A protein surface that mixes charged, polar and oily side chains poses an awkward chemical problem. A binder has to cover the oily parts, yet any polar group it strips of water needs a new partner. The target here, a VRR-NUC domain-containing protein from Cytophagales (possibly a single domain of it), presented such a surface across helices, loops and strands. The binder was a nanobody of 122 residues. All structures and outcomes came from comparing computed models, and none was measured.

Target sequence: MKATLLLENKWNELKRQQRPTIPSHAIPRTKFSDCTANGLGKCLKTFSIVEQFQCERISTEGRVIDSRKTVQDCLGHRKVIGSIKRIPTSGMKGSADYSLTINGRSIKVEIKIGKDRQSQAQKEYQRQVEAAGGIYLIISSFQQFYDWYQQQKGVLA

Starting nanobody: QVQLVESGGGSVQAGGSLRLSCAASGSIVVVLGMGWYRQAPGKQRELVAAIFNKGKINYADFVKGRFTISRDNAKNTVYLQMNSLKPEDTAVYYCKAELFLPDDNDDWYSYWGQGTQVTVSS

A model of the two together, with the target as the first chain:
């Protein structure tokens, strides 16, 4: 079974479990695609909630920390609620796209779709992560992350 | 609509303790996860600890048993007990929550607190 379909089943079951008084046909079914960087990123974030590990997108540009929640409706459209705070950049040049913590281990994930290649800054960042004992992954599909994750269960103590 | 209210930051001498709390208020179906992040000046924001709705806990490696995250589900509140504080723990600590809200929402929502300063002097 394709990893995106496994994620769909797990996520939609989680939604149903958290709303036990609502009939299952009344809860919209979320679908997942990993054809774009944003879609693959959504797969990672959703999987982190299902598997209960920390996952945070890394930003390399100046940005707003948004206590206003950027929320997605069932069509993927974003709504803003909450309050806003501005802070300096949280990421380094060449940093990965996502930072994960699984069983106390730091994992950095770089998403490469199509013909994207690591820049020299990204290669240096990878070297620094690995020298510090972290794990650096380059993925172009959710299947690649899922397969890695299944193989690493029990090794990530 | 939903608010994260942080408290418990402040100044303390090395070896001391602080207890941070963060309450999520508003119309919430369930809290999927809550946690604490920190950012010192000139450094990347980093996880400190996270706790998820089925009880799984993640700690960053640097915590080394000094901090304990806990949750009061009835109050949608997460706590971070910080013991044996060191000057390198000086940072702004941010609460983060991921939740389901009422109505037909098929995705999670992510909220951040405004941050609370923790200063540890030697």
């Amino acid at each position: 079974m394709k990893a995106t379909l496994l994620l769909e089943n797990k996520w939609n079951e989680l939604k149903r479990q958290q709303r036990p008084t609502i009939p299952s046909h009344a809860i919209p079914r979320t679908k997942f695609s990993d054809c774009t960087a944003n879609g693959l990123g959504k797969c990672l974030k959703t999987f982190s909630i299902v598997e209960q590990f920390q996952c945070e997108r890394i930003s390399t540009e100046g940005r707003v920390i948004d206590s206003r929640k950027t929320v997605q409706d069932c069509l993927g459209h974003r709504k803003v609620i909450g309050s806003i705070k501005r802070i300096p950049t949280s990421g380094m040049k060449g940093s990965a796209d996502y930072s994960l913590t699984i069983n106390g281990r730091s994992i950095k994930v770089e998403i490469k779709i199509g013909k994207d290649r690591q820049s020299q800054a990204q290669k240096e960042y990878q070297r620094q992560v690995e020298a510090a004992g972290g794990i650096y992954l380059i993925i172009s599909s959710f299947q690649q992350f899922y397969d890695w994750y299944q193989q690493q269960k029990g090794v990530l103590a | 609509q939903v608010q994260l209210v942080e408290s418990g930051g402040g100044s303390v001498q090395a070896g001391g303790s602080l207890r941070l709390s963060c309450a999520a208020s508003g119309s919430i179906v369930v809290v999927l996860g809550m946690g604490w992040y920190r950012q010192a000046p000139g450094k990347q924001r980093e996880l400190v600890a996270a706790i998820f709705n089925k009880g799984k806990i993640n700690y960053a490696d640097f915590v080394k048993g000094r901090f304990t995250i806990s949750r009061d589900n009835a109050k949608n509140t997460v706590y971070l007990q910080m013991n044996s504080l060191k000057p390198e723990d000086t940072a702004v600590y941010y609460c983060k929550a991921e939740l389901f809200l009422p109505d037909d929402n098929d995705d999670w929502y992510s909220y951040w607190g405004q941050g609370t300063q923790v200063t540890v002097s030697s």

Residues are numbered sequentially along each chain, without an antibody numbering scheme. Each step made one or two swaps in the reference, meaning the best design so far, which at first was the starting nanobody.

The first step, Y109W in CDR3, presumably made the binder inferior to the reference. Neither the tyrosine nor the larger tryptophan held a steady contact with the target. Elsewhere, binder K96 lost its salt bridge to target E56, and binder W112 came away from target I65. The cost may therefore have been indirect, with the bulkier ring disturbing its neighbors. The swap was dropped.

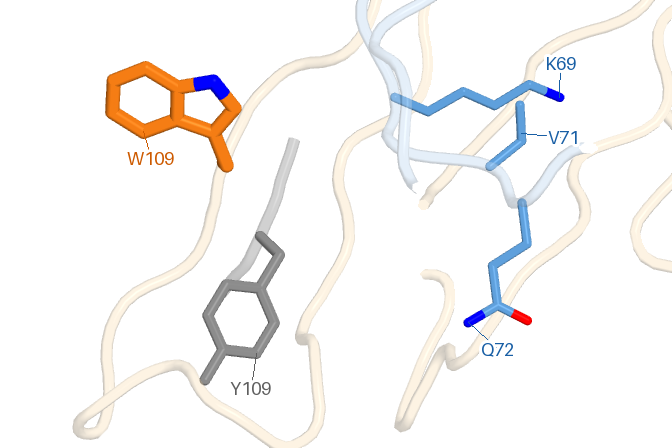
Y109W near target K69, V71 and Q72, with the old side chain in gray, the new one in orange and target residues in blue. Throughout, dashed lines are the polar contacts of just the one model drawn; the text goes by what most predictions agree on, which may be fewer bonds.

Step 2 combined Y59F in CDR2 with Y111K in CDR3, and the pair decreased predicted affinity. Binder position 59 only grazed target T101 and G104, with or without its hydroxyl. Y111 had rested against target K69, whereas the new lysine found no steady partner, and a new backbone hydrogen bond from binder P102 to target R19 did not compensate. Trading a ring for a positive charge near a lysine is a plausible culprit, but the swaps were not tested separately. Neither was kept.

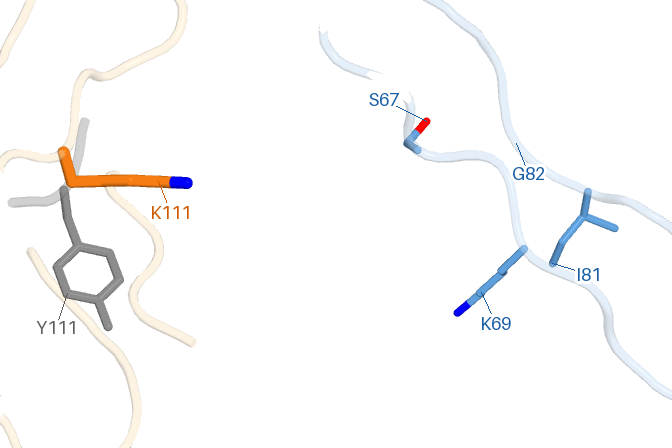
Y111K, shown with target S67, K69, I81 and G82.

Step 3 paired K54Y in CDR2 with F100W in CDR3, which seemed to hurt modelled binding badly. Binder K54 had lain against target Q52 and hydrogen-bonded to it through the backbone, while F100 had sat on W11, K15 and Q18 of a target helix. With both replaced, the binder could no longer be placed reliably, so there were no new contacts to read. Either large ring might have crowded the interface, and both were discarded.

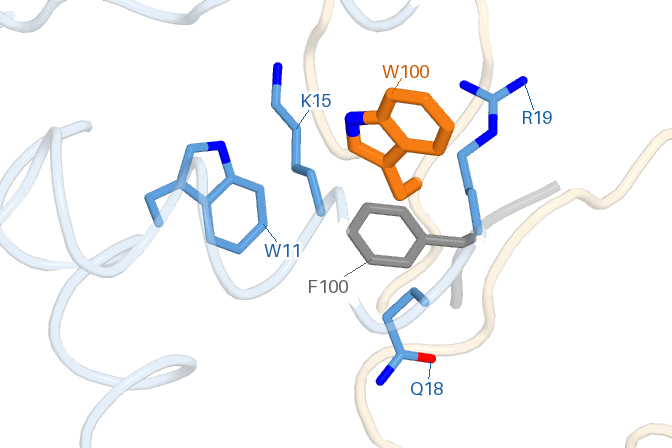
F100W beside target W11, K15, Q18 and R19.

With the reference as the baseline, F52Y in step 4 sharply lowered predicted affinity. This CDR2 phenylalanine had packed against Q52 and F53 in a target loop, and the tyrosine version had no trustworthy docking position. The only chemical difference was a hydroxyl, which suggests that the ring tip lacked either room or a partner for a polar group. F52 stayed.

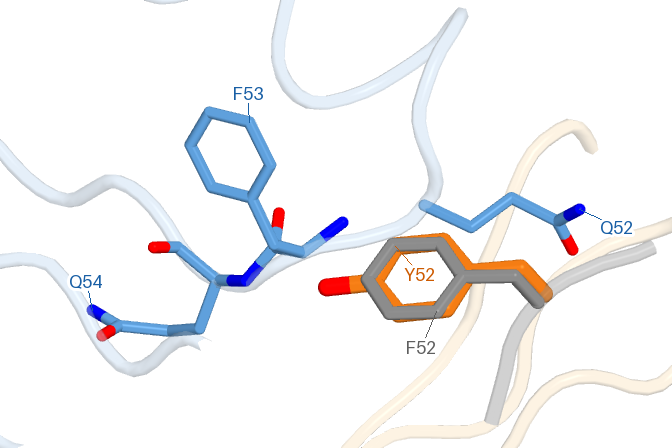
F52Y with target Q52, F53 and Q54.

In step 5, D107T presumably left the binder far inferior to the reference. The CDR3 aspartate had formed a salt bridge with K42 on a target helix. Threonine is neutral and branched, so it could not replace that charge pairing, and the modelled complex became uncertain. The salt bridge may have anchored the loop, although a change in loop shape could also explain the loss. D107 was retained.

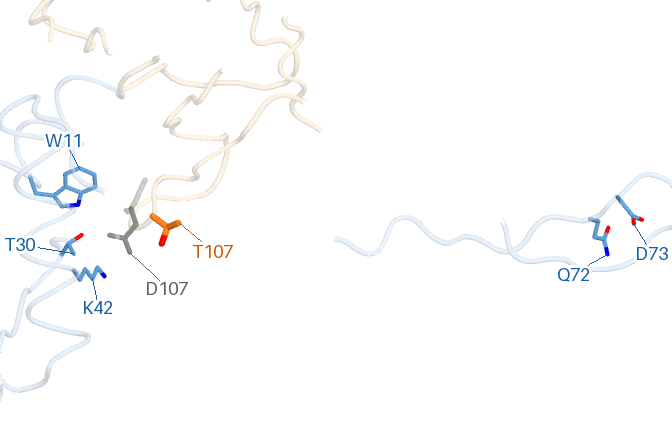
D107T among target W11, T30, K42, Q72 and D73.

The F100Q change in step 6 greatly decreased computed affinity. Where the CDR3 phenylalanine had covered target W11, K15 and Q18, glutamine gave no dependable arrangement of the two proteins. A tryptophan ring and the hydrocarbon stretches of lysine and glutamine offer a fairly oily surface, probably a poor setting for a polar amide. The reference was unchanged.

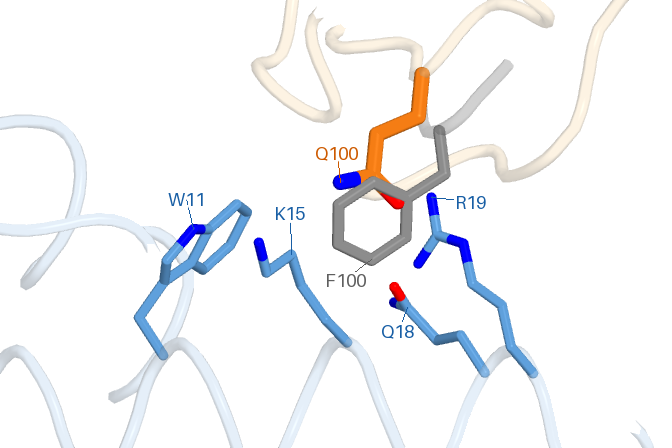
F100Q facing target W11, K15, Q18 and R19.

Step 7 tried F100L, which seemed to help binding in the model. Leucine itself touched less of the target, keeping Q18 but giving up W11 and K15. Around it, however, binder L32 gained packing on target W11, binder K96 packed on target E56, and binder W108 made a hydrogen bond to target T46. A smaller side chain that was still hydrophobic may have let its neighbors settle closer. That reading fits the result with glutamine and is compatible with the tryptophan pair. The F100L design became the reference.

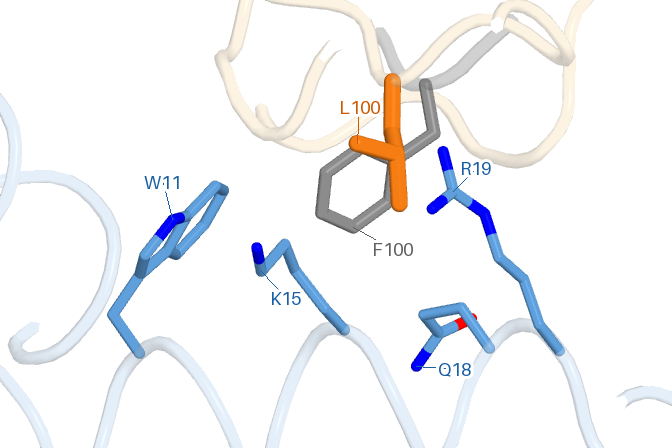
F100L next to target W11, K15, Q18 and R19.

Against this new baseline, V30Q in step 8 lowered predicted affinity. Valine and glutamine at this CDR1 position both packed on target Q18, so the longer side chain added nothing locally. Binder L101 lost its backbone hydrogen bond to target R19, and binder K96 exchanged packing on target E56 for a hydrogen bond to the backbone of C55. Binder E98 also moved away from the like charge of E56. The extra length may have nudged the interface, but these mixed changes gave no clear cause. The swap was set aside.

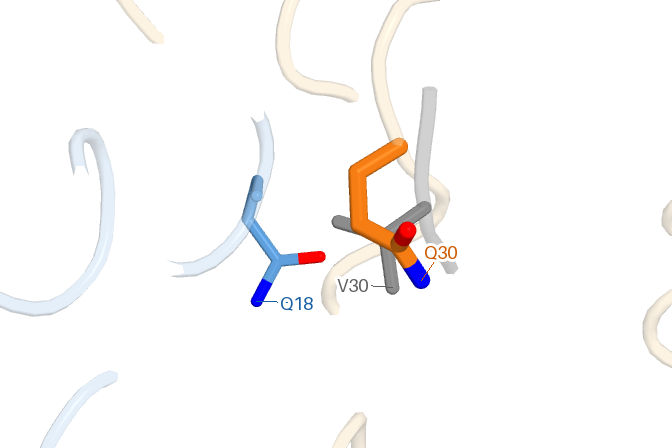
V30Q alongside target Q18.

L32Q, in step 9, presumably made the binder much worse than the reference. This CDR1 leucine had spanned target W11 and I49, hydrophobic residues on separate helices. With glutamine, no convincing complex emerged. The two side chains are broadly similar in size, so the likely problem was the cost of burying an amide in an oily patch. L32 was kept.

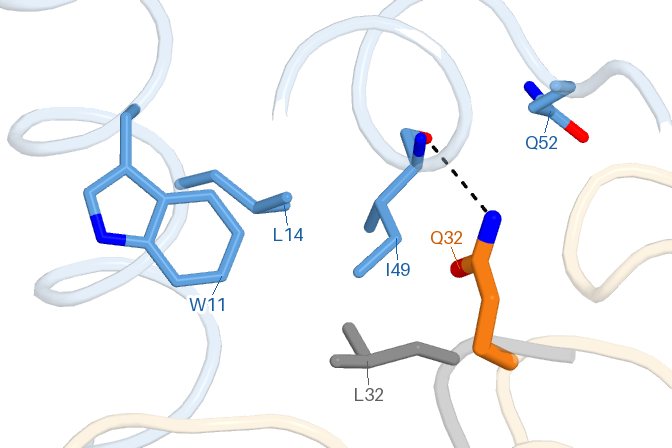
L32Q with target W11, L14, I49 and Q52.

In step 10, the G55L change in CDR2 steeply decreased expected affinity. The glycine had only brushed target Q52, yet leucine left the binder's position unresolved, so the contacts did not explain the result. Glycine can adopt backbone angles that other residues resist, and the CDR2 turn may have needed that freedom. G55 remained.

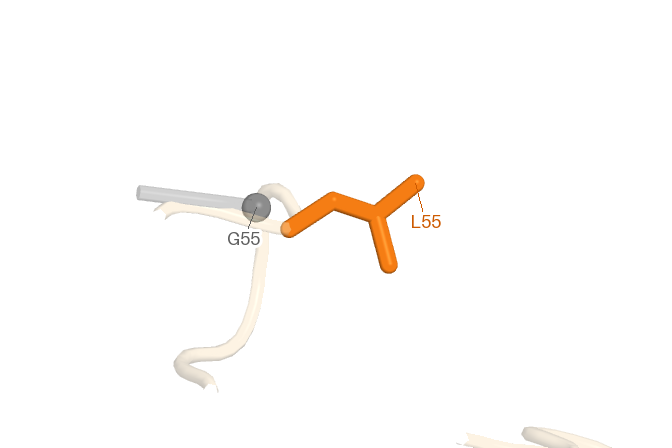
G55L, with no target residue close enough to be drawn.

Step 11 joined V30S in CDR1 with N53Y in CDR2, and together they seemed to help predicted binding. Serine kept the packing on target Q18 and added a hydrogen bond to it, which the longer glutamine had not managed. Binder N53 had scarcely reached target Q52, but tyrosine packed against both Q52 and L14, its ring apparently large enough to link the target's loop and helix. The binder shifted on the target, and its K56 gained a backbone hydrogen bond to Q52. Both swaps were chemically sensible, though neither could be credited alone. They entered the reference together.

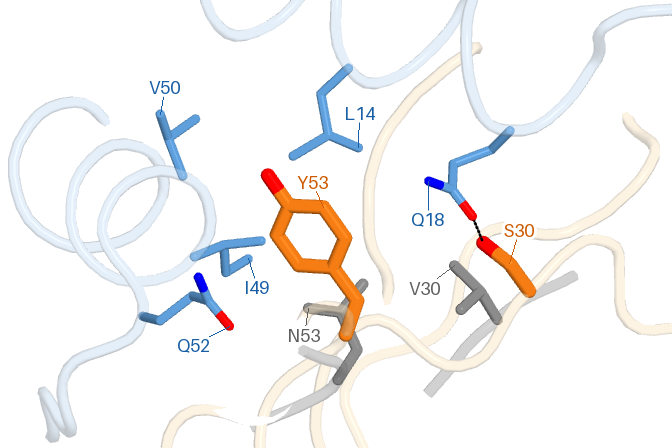
N53Y and V30S, shown with target L14, Q18, I49, V50 and Q52.

E98D in step 12 kept computed affinity at about the baseline. The CDR3 glutamate had packed on target K45 and I49 and formed a salt bridge with K45, but it also lay near the negative E56. The shorter aspartate kept only the I49 packing, so a lost attraction and a relieved repulsion may have cancelled. Elsewhere, binder R45 reached target S90, while binder D106 lost a backbone hydrogen bond to target T30 and binder W108 left target K42. The reference kept E98.

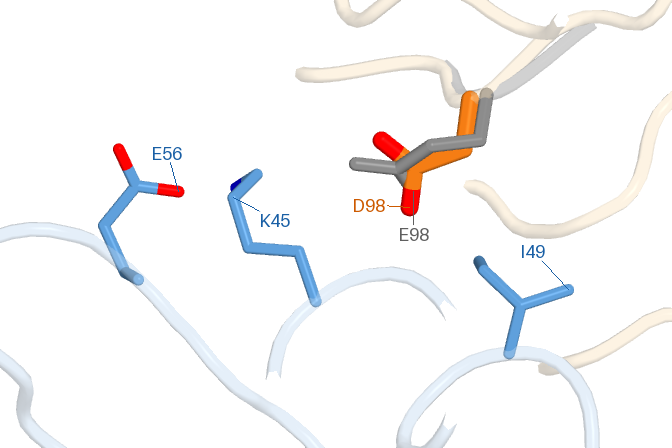
E98D near target K45, I49 and E56.

In step 13, L101N presumably put the binder on par with the reference. The CDR3 leucine had held target R19 through a backbone hydrogen bond, and asparagine made no steady contact. The rest of the loop changed partners: L100 moved from target Q18 to W11, D107 packed on and hydrogen-bonded to W11, and D106 lost its packing on target P28 and its backbone bond to T30. Gains and losses apparently balanced, and the swap was not carried forward.

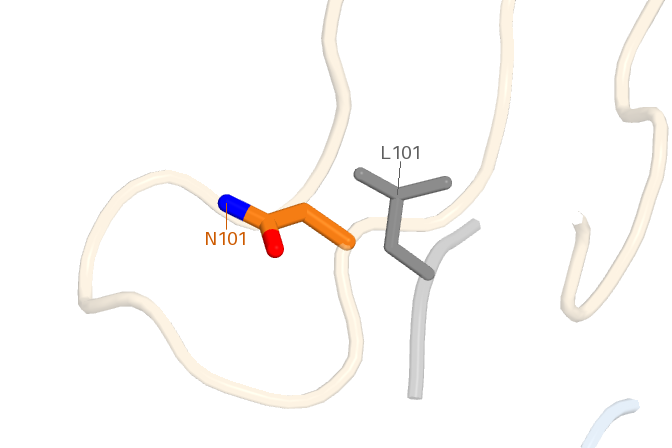
L101N, with no target residue near enough to appear.

The N105L change in step 14 increased predicted affinity. The CDR3 asparagine had made no lasting contact, whereas leucine packed on R19, I22 and P28 in the target's loops and formed a backbone hydrogen bond to target K15. Isoleucine, proline and the stem of arginine probably supplied a nonpolar surface that suited it. The binder shifted again, its L100 reaching target W11 and its D104 and D106 gaining backbone hydrogen bonds to R19 and W11, respectively. Binder N58 lost packing on target F53, as did binder W108 on K42. This design became the reference.

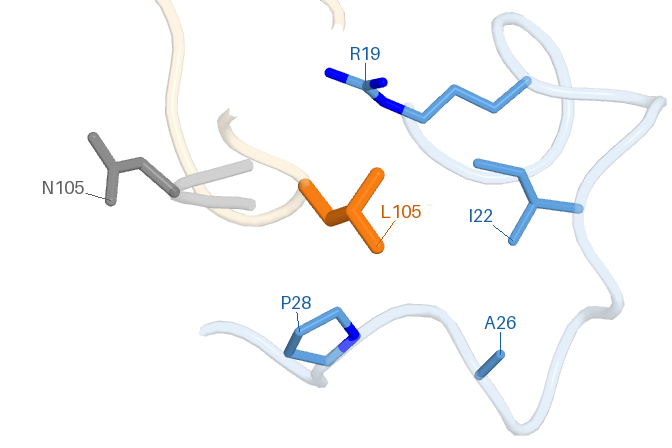
N105L with target R19, I22, A26 and P28, the old binder laid onto the new pose.

Step 15 tried N58D in CDR2, which seemed neutral for modelled binding. Asparagine had hydrogen-bonded to the backbone of Q54 in a target strand. Aspartate, whose side chain accepts hydrogen bonds but cannot donate them, turned instead to the backbone of target N103 and G104 and packed on N103. Binder K56 also bonded to N103, but binder L100 and D106 lost their contacts with target W11. This looked like an even trade, and N58 stayed.

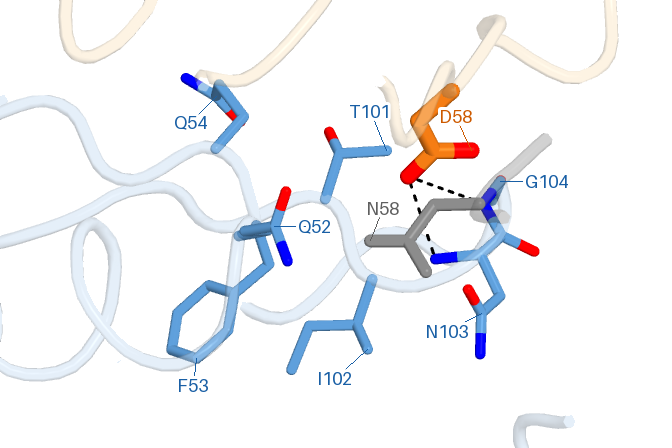
N58D with target Q52, F53, Q54, T101, I102, N103 and G104.

The best design overall was the reference from step 14, carrying V30S, N53Y, F100L and N105L. It was predicted to bind far better than the starting nanobody, and its interface was modelled with confidence.

Final nanobody: QVQLVESGGGSVQAGGSLRLSCAASGSIVSVLGMGWYRQAPGKQRELVAAIFYKGKINYADFVKGRFTISRDNAKNTVYLQMNSLKPEDTAVYYCKAELLLPDDLDDWYSYWGQGTQVTVSS

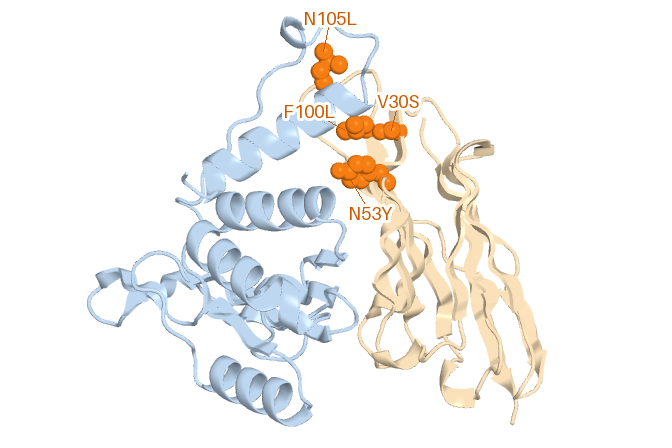
The whole final complex, with the target in pale blue, the binder in pale orange and the side chains that differ from the start as orange spheres.

For this target, the predictions favor moderately sized hydrophobic side chains on the oily patches: leucine at binder position 32 against target W11 and I49, at 100 against W11 and Q18, and at 105 against R19, I22 and P28. Around target Q52 and F53 they favor phenylalanine at binder position 52, with glycine preserved at 55. A small hydrogen-bonding serine at 30 and an aromatic tyrosine at 53 are supported as a pair. Aspartate at 107 is favored opposite target K42. Binder Y37, L47, K96 and W108 also carried the modelled interface throughout, though none was swapped, while positions 58, 98 and 101 each tolerated the one alternative tried.

The predictions argue against glutamine at binder positions 30, 32 and 100, a hydroxyl on the ring at 52, loss of the charge at 107, and added bulk at 55 or 109. They also disfavor K54Y with F100W and Y59F with Y111K, although only as combinations.